# An antibody interface on an AbfB domain

A loop tyrosine is the landmark of this site on an AbfB domain-containing protein from the Terrabacteria group. In the starting model, both chains of an antibody Fv gather around it. All structures and binding effects described here are computed predictions rather than measurements.

Target sequence: MHLIYWQTKHYNYQLVLNKDDGTDQFKQDATFYRVQGLADSSKVSYHSYNFPTYYIRHFNYKLRIDPIATTTDKQDATFIEH

Starting Fv: VH: QVQLQESGPGLVKPSETLSLTCTVSGGSISNPEDLWGWIRQPPGKGLEWIGSISAADITFYNPSLKSRVTISVDTSKNQFSLKMNSMTAADTAVYYCARSGPLKDSSSGRYIRRLFDYWGQGTLVTVSS VL: QSALTQPPSVSGAPGQRVAISCTGSSANIGAGNYVHWYQQLPRTAPKLLIYGNSNRPSGVPDRFSGSQSGTSASLVITGLQPEDEADYFCQSFDYSIRAAVFGTGTKVTVL

Predicted starting complex, target first:
Amino acid sequence: MHLIYWQTKHYNYQLVLNKDDGTDQFKQDATFYRVQGLADSSKVSYHSYNFPTYYIRHFNYKLRIDPIATTTDKQDATFIEH
Amino acid sequence: QVQLQESGPGLVKPSETLSLTCTVSGGSISNPEDLWGWIRQPPGKGLEWIGSISAADITFYNPSLKSRVTISVDTSKNQFSLKMNSMTAADTAVYYCARSGPLKDSSSGRYIRRLFDYWGQGTLVTVSS
Amino acid sequence: QSALTQPPSVSGAPGQRVAISCTGSSANIGAGNYVHWYQQLPRTAPKLLIYGNSNRPSGVPDRFSGSQSGTSASLVITGLQPEDEADYFCQSFDYSIRAAVFGTGTKVTVL
């Protein structure tokens, strides 16, 4: 049985839901590393597999992906994992 | 054009700490898209990535070396540094600093990362009693 | 750790073609990670020669070309010149150890 899944990937500083096309590029765009929180080592952060300086962060009550430059960026990219 | 220059002692005693600095000129270290790396080469041998750092002080380390390596950055001086503890004769190598900046793939138009597009000249570090 | 295997040496006469293989695994090249190539002239630092499997940076002659297939990559030098005598290293990213990994290096000798 072949199943097609929609997965979260990065595109143009956004996290988007796109249909998995089975390519290596899509797999890499949809892969994130879970690491120690940038602003608090007891928490977590997530960076892109293929864009390693880009972190998932909140911005205006939404999620996006950005490179990290400031202390505020680090705080916005640090999450509590439940 | 970006240029990198390593500086530090060429001789380190066994068990002591290596400390190297890379000075960047002809460009800024502050671009958050860039990583700044350390790579070493034992005489007559291949290349080993040690680790990298962003201007925001975010570090990535080779897991084989992580326990004894610290990389730091000073954006006001346009510099980044390597400290490596517990040096042994096996750590004798030429140490290079390098920039890992994004480069465009002509076929897809996407930017490629995790490459090293500019290198310093390298500095030989000998570990000897 | 070096995870990429290259032949220790290859040789050719001026004007000839030489090829350098770079063999990895499913954790690096086989995962679709790009392969980059560096030229290291005697007593000098490595210089980026090919990136993203097949792209040439500005200033690199078109007699250098790269390709990737499966878990392997290849650097080809056509029209071999005396100044091409150098060490050549491939490089990729290994997702299992989360590290840049370099090839074992190939010495090109011009006869």

Numbering runs sequentially along each chain, with no antibody scheme. Residues labelled heavy or light belong to the binder.

The landmark is target Y49, which begins a loop running through F51, P52, T53 and Y54. The light chain meets target Y49, Y33 and Q28. The heavy chain follows the loop, reaching target Q25 and D29 on one side and P67, I68 and A69 on the other. Each round mutates the current lead, which at first is the starting design.

## The edges of the tyrosine loop

Round 1 makes heavy L35->A/light Y95->F/light R98->P. The predicted effect on binding, judged against the current lead, is a large reduction. In the lead, heavy L35 rests on target T53, light Y95 touches target Y49 and forms a backbone hydrogen bond with target Y33, and light R98 lies against that same Y33. Alanine shortens a hydrophobic contact, phenylalanine drops a hydroxyl, and proline constrains the backbone. The variant cannot be placed reliably on the target, and no single mutation can be blamed.

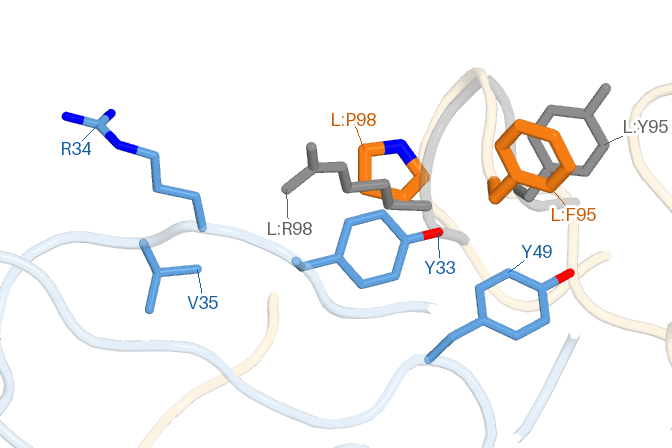
Light Y95->F/light R98->P near target Y33 and Y49, with old side chains gray, new ones orange and target residues blue. The close-ups each come from a single predicted structure, whose polar contacts are dashed; some don't hold up in repeat predictions, and the text doesn't count them.

Round 2 brings heavy E33->R/heavy L35->Y/heavy F60->L. What they do to predicted binding is weaken it greatly. Heavy E33 hydrogen bonds to target Y54 in the lead, and heavy F60 sits against target H47 and P52. The mutations reverse a charge, add bulk beside target T53 and remove an aromatic ring. Any of these might explain why no dependable binding mode emerges.

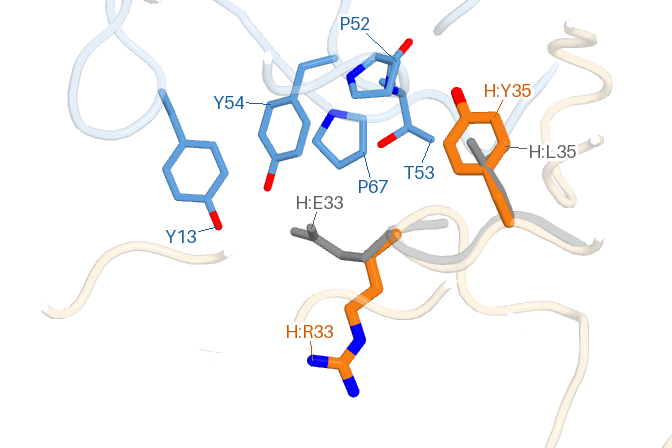
Heavy E33->R/heavy L35->Y near target T53 and Y54, overlaid on the earlier design's pose.

In round 3, light F93->S is expected to weaken binding sharply. The phenylalanine, in CDR-L3, lies against target Y49, whereas the serine variant has no trustworthy placement. Because this mutation stands alone, we can infer that a small polar group is a poor substitute for the ring's broad surface.

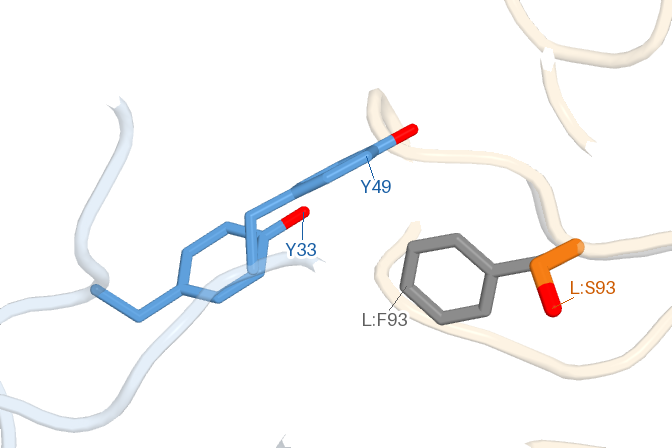
Light F93->S beside target Y33 and Y49.

## The patch around target I68

Round 4 pairs heavy P32->I/heavy A56->F/heavy I58->W with the target, and the prediction is strongly unfavorable. In the lead, heavy P32 covers target P67 and A69. Heavy A56 fits against target I68 and A69, with a backbone hydrogen bond to target K74, while heavy I58 nestles among target L38, Y55 and I68. All the replacements are hydrophobic but larger, so crowding may be why the model cannot settle on a complex. The lead is still the starting design.

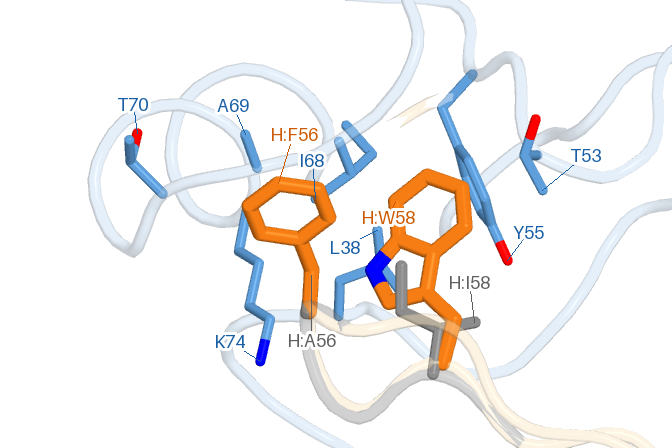
Heavy I58->W/heavy A56->F near target L38, Y55 and I68, overlaid on the earlier design's pose.

## CDR-H3 and CDR-L3 along the loop

Round 5 introduces heavy D105->S/heavy R113->F/light F93->Y. Their predicted effect on binding is an improvement. Heavy R113 lay against target F51 and P52, and phenylalanine keeps those contacts while extending to target Y54. A ring plausibly suits this aromatic, proline-containing surface better than a charged group does. Light Y93 stays against target Y49 and adds a hydrogen bond to target Y33. Heavy position 105 has no lasting contact before or after.

Elsewhere, heavy E33 gains a backbone hydrogen bond with target T53, and light Y95 loses its own with target Y33. The credit belongs to the set, and all three mutations are carried into the new lead.

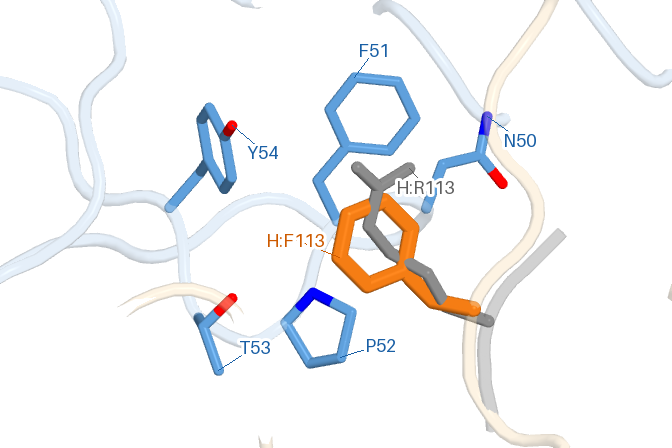
Heavy R113->F beside target F51, P52 and Y54.

In round 6, what light Y95->K does to predicted binding is leave it about as is. Lysine leans on target Y49 as the tyrosine did, presumably through its methylene chain. A ring seems optional here, but the lead keeps Y95.

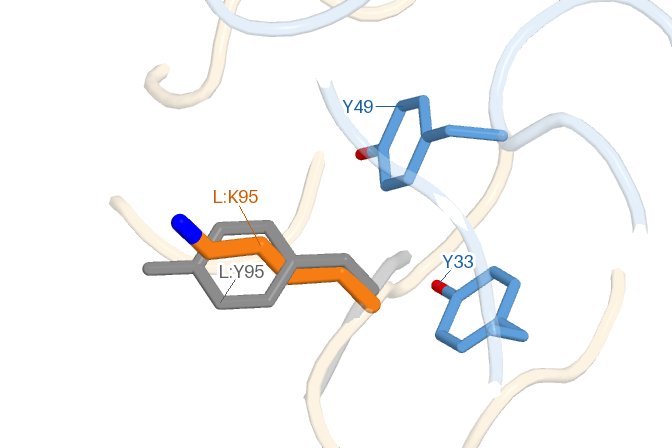
Light Y95->K near target Y33 and Y49.

Round 7, heavy R114->N/light Y93->F/light R98->P, is expected to leave binding essentially unchanged. Heavy R114 hydrogen bonds to the backbone of target Y49 and touches P52, whereas asparagine only grazes them. Proline at light 98 likewise only brushes target Y33. Light F93 gives up the hydrogen bond to target Y33 but lies against both Y33 and Y49.

Unless the effects cancel, neither arginine nor the hydroxyl is essential. Contacts can appear in a model without contributing much. None of these mutations is kept.

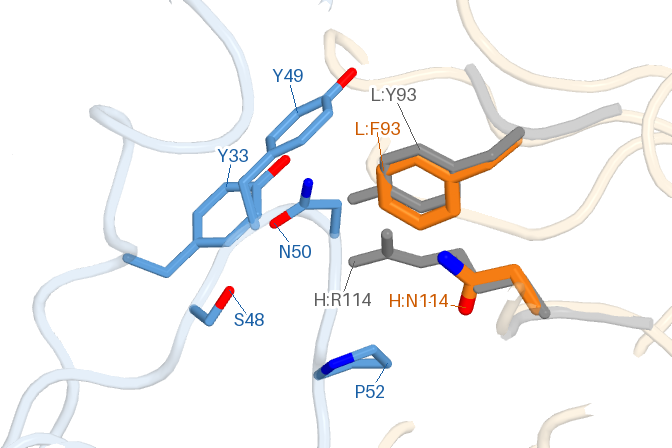
Heavy R114->N/light Y93->F near target Y33, Y49 and P52.

## Charged and nonpolar contacts across the site

Round 8 sets heavy R110->F against the target, with a strongly unfavorable prediction. The arginine runs along target Q25 and forms a salt bridge with target D29, on a helical stretch. Phenylalanine offers nothing to a carboxylate, and the variant's position becomes uncertain. Compare round 5: the same substitution meets a very different surface at heavy 113.

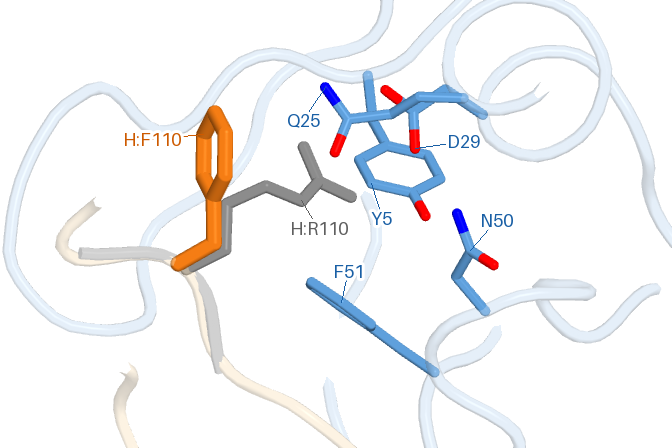
Heavy R110->F near target Q25 and D29, overlaid on the earlier design's pose.

Round 9 makes heavy E33->D, and the predicted effect on binding is neutral. Aspartate preserves the hydrogen bond and close contact with target Y54, along with the backbone hydrogen bond to target T53. It no longer reaches target P67, apparently at little cost. Either carboxylate seems to serve, and E33 stays.

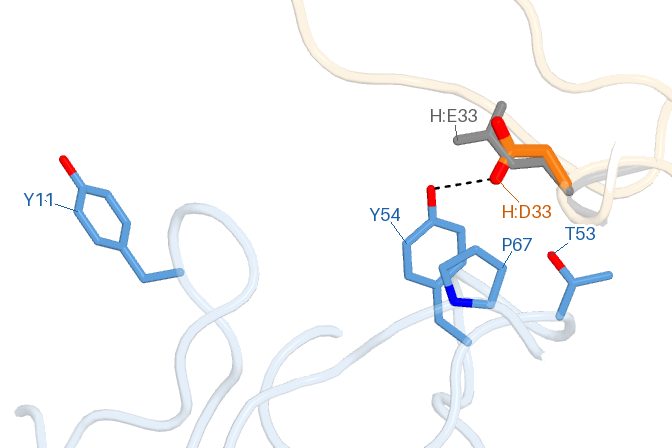
Heavy E33->D beside target T53, Y54 and P67.

In round 10, what light Y93->G does to predicted binding is weaken it severely. With no side chain, the position loses both the hydrogen bond to target Y33 and the contact with target Y49. Serine and glycine now both fare badly where phenylalanine and tyrosine are accommodated, which points to the ring as the important feature.

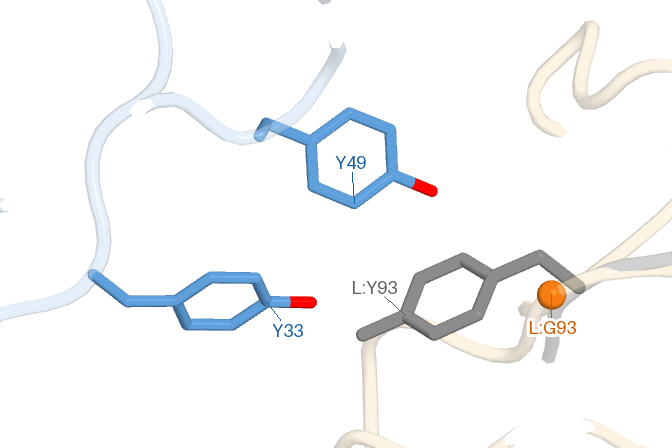
Light Y93->G beside target Y33 and Y49.

In round 11, heavy L35->E is expected to weaken binding greatly. The leucine, in CDR-H1, rests on target T53, and the glutamate variant yields no reliable complex. Burying a carboxylate costs it its surrounding water, and this spot may offer no compensation. Here the position is tested alone, which makes it a stronger suspect in rounds 1 and 2.

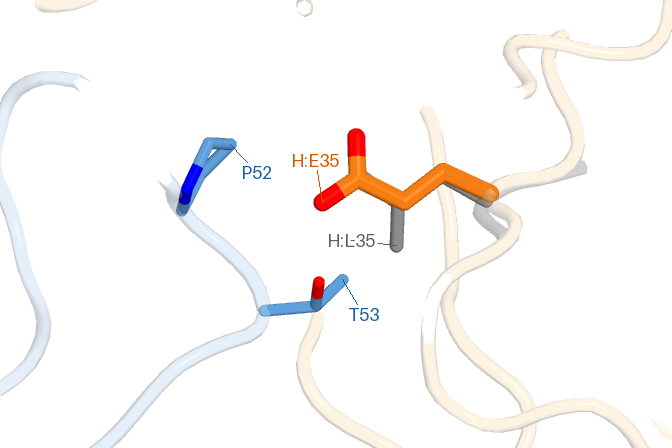
Heavy L35->E near target P52 and T53, overlaid on the earlier design's pose.

## Hydrogen bonds to target Y54, Q28 and Y49

Round 12 presents heavy E33->L/heavy P102->Y/light N33->S to the target, and the prediction is strongly unfavorable. Heavy L33 still touches target Y54 and P67 and keeps the backbone bond to T53, but it cannot hydrogen bond to Y54. Light N33 had hydrogen bonded to target Q28 and Y49, and the shorter serine holds neither. Heavy position 102 makes no persistent contact with either side chain.

The changes spread: light Y93 loses its hold on target Y33 and Y49, and heavy F113 leaves target Y54. Light Y95 picks up contacts with target Q28 and Y33, evidently too little to compensate.

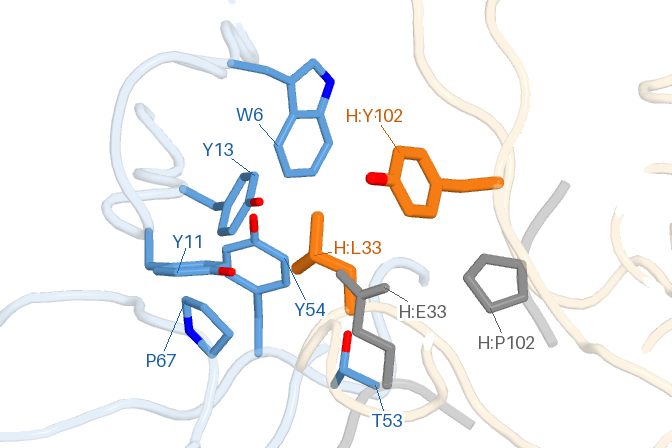
Heavy E33->L/heavy P102->Y near target Y11, Y54 and P67.

Round 13 makes light N33->G alone. The predicted effect on binding, relative to the current lead, is a reduction. The amide's hydrogen bonds to target Q28 and Y49 disappear, and light Y93 again loses its contacts. New ones form, between light Y34 and target Q25, light Y95 and target Q28, and heavy R110 and target F51, without restoring the balance. Since both replacements at light 33 coincide with light Y93 disengaging, the asparagine probably helps seat that ring as well.

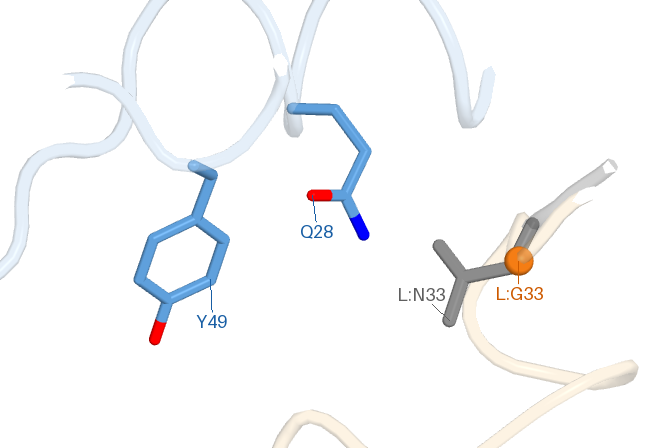
Light N33->G beside target Q28 and Y49.

## The surface around target F51

Round 14 combines heavy L35->Q/heavy R110->K/heavy F113->L. What they do to predicted binding is weaken it drastically. Glutamine puts a polar group beside target T53, lysine keeps the charge facing target D29 but changes its shape, and leucine replaces the ring spanning target F51, P52 and Y54. No credible placement results, so these modest-looking substitutions cannot be judged separately.

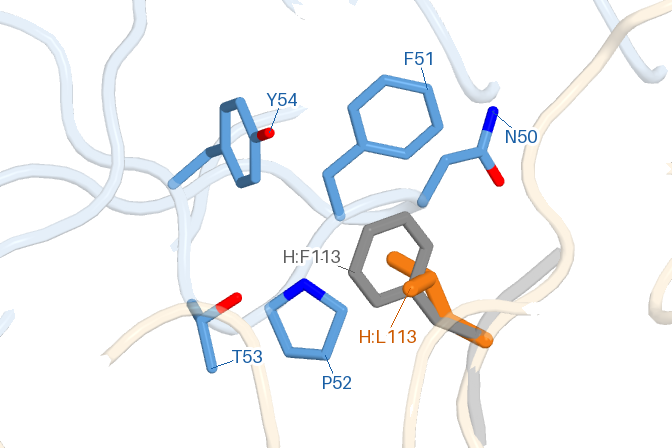
Heavy F113->L near target F51, P52 and Y54, overlaid on the earlier design's pose.

In round 15, heavy F113->V is expected to weaken binding substantially. Valine touches target F51 but falls short of P52 and Y54. Even the original arginine reached target P52, so reach across the loop appears to matter, and hydrophobicity alone is not enough.

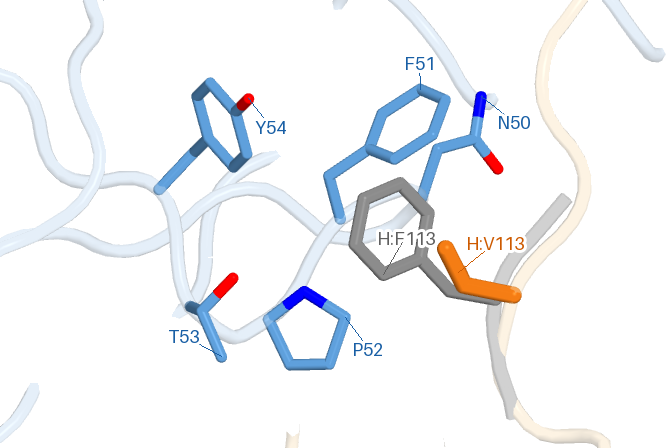
Heavy F113->V beside target F51, P52 and Y54.

Round 16 tries heavy P102->L against the target, and the prediction is unfavorable. The proline has no regular contact, whereas leucine meets target F51, as heavy Y111 now does too. Heavy F113 meanwhile trades target Y54 for T53. The added contacts do not explain a loss. Perhaps proline holds CDR-H3 in a useful shape.

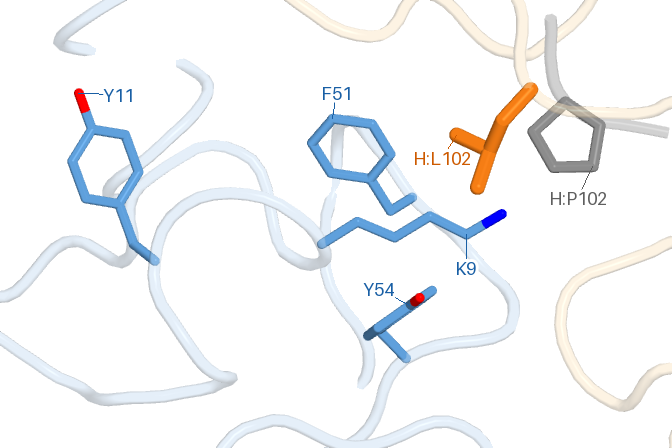
Heavy P102->L near target F51 and Y54.

Round 17 makes heavy Y111->Q, and the predicted effect on binding is an improvement. The tyrosine only skims target H10 and F51. Glutamine settles against target F51 and hydrogen bonds to target Y13. A slimmer, flexible side chain with a polar tip seems to fit this edge of the site better than a rigid ring. The mutation joins the current lead.

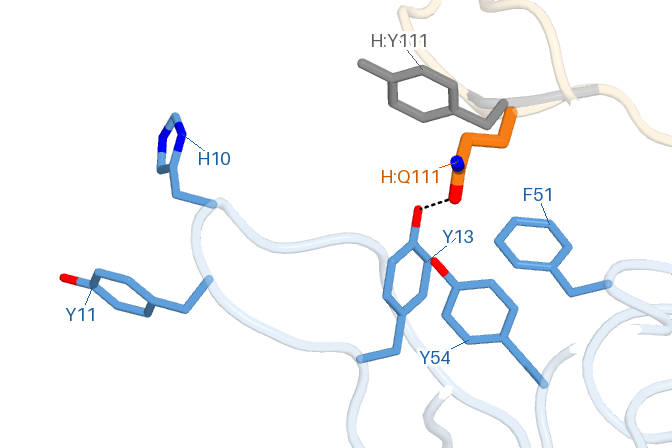
Heavy Y111->Q near target H10, Y13 and F51.

## The flanks at target K74 and D29

Round 18 brings heavy P32->M/heavy A56->D/heavy R110->K. What they do to predicted binding is weaken it greatly. Methionine keeps target A69 but loses P67. Aspartate forms a salt bridge with target K74, at the expense of alanine's contacts with I68 and A69 and its backbone hydrogen bond. Lysine retains the salt bridge to target D29 while shifting from Q25 to F51. The individual costs are unresolved, but the new charge pair does not rescue the set, possibly because close nonpolar fit is lost.

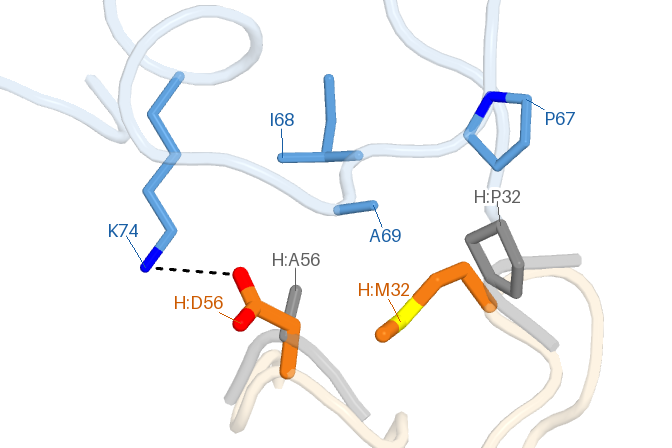
Heavy P32->M/heavy A56->D near target P67, I68, A69 and K74.

## The whole interface

The best design overall is the lead from round 17, carrying heavy D105->S/heavy Y111->Q/heavy R113->F/light F93->Y. It is predicted to bind far better than the start, and its interface is modelled with confidence.

Final Fv: VH: QVQLQESGPGLVKPSETLSLTCTVSGGSISNPEDLWGWIRQPPGKGLEWIGSISAADITFYNPSLKSRVTISVDTSKNQFSLKMNSMTAADTAVYYCARSGPLKSSSSGRQIFRLFDYWGQGTLVTVSS VL: QSALTQPPSVSGAPGQRVAISCTGSSANIGAGNYVHWYQQLPRTAPKLLIYGNSNRPSGVPDRFSGSQSGTSASLVITGLQPEDEADYFCQSYDYSIRAAVFGTGTKVTVL

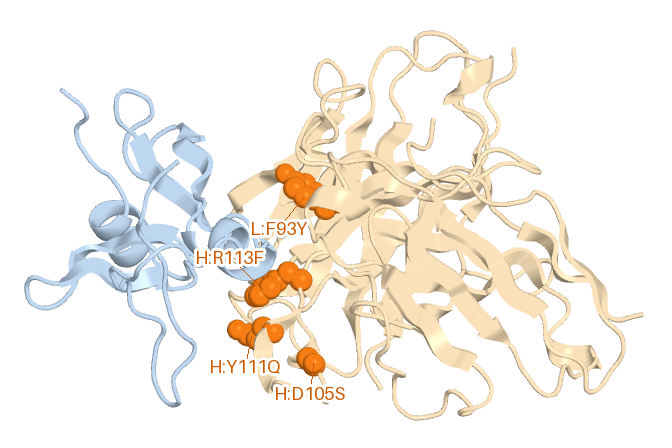
The final complex, with the target pale blue, the binder pale orange and side chains that differ from the start as orange spheres.

The predictions favor a binder that covers the target's Y49 to Y54 loop closely. They call for an aromatic ring at light 93 against target Y49, supported by asparagine at light 33, and for phenylalanine at heavy 113 across target F51, P52 and Y54. They also favor leucine at heavy 35 on target T53, arginine at heavy 110 opposite target D29, and glutamine at heavy 111 reaching target Y13. Either acidic residue serves at heavy 33, while light 95, light 98 and heavy 114 appear more forgiving.

The changes to avoid, on these predictions, are small side chains at light 93, light 33 or heavy 113, a negative charge at heavy 35, and loss of the positive charge at heavy 110. Proline is best retained at heavy 102. Added bulk or charge at heavy 32, 56 and 58, facing the patch around target I68, also looks unpromising, although that evidence comes only from combined mutations.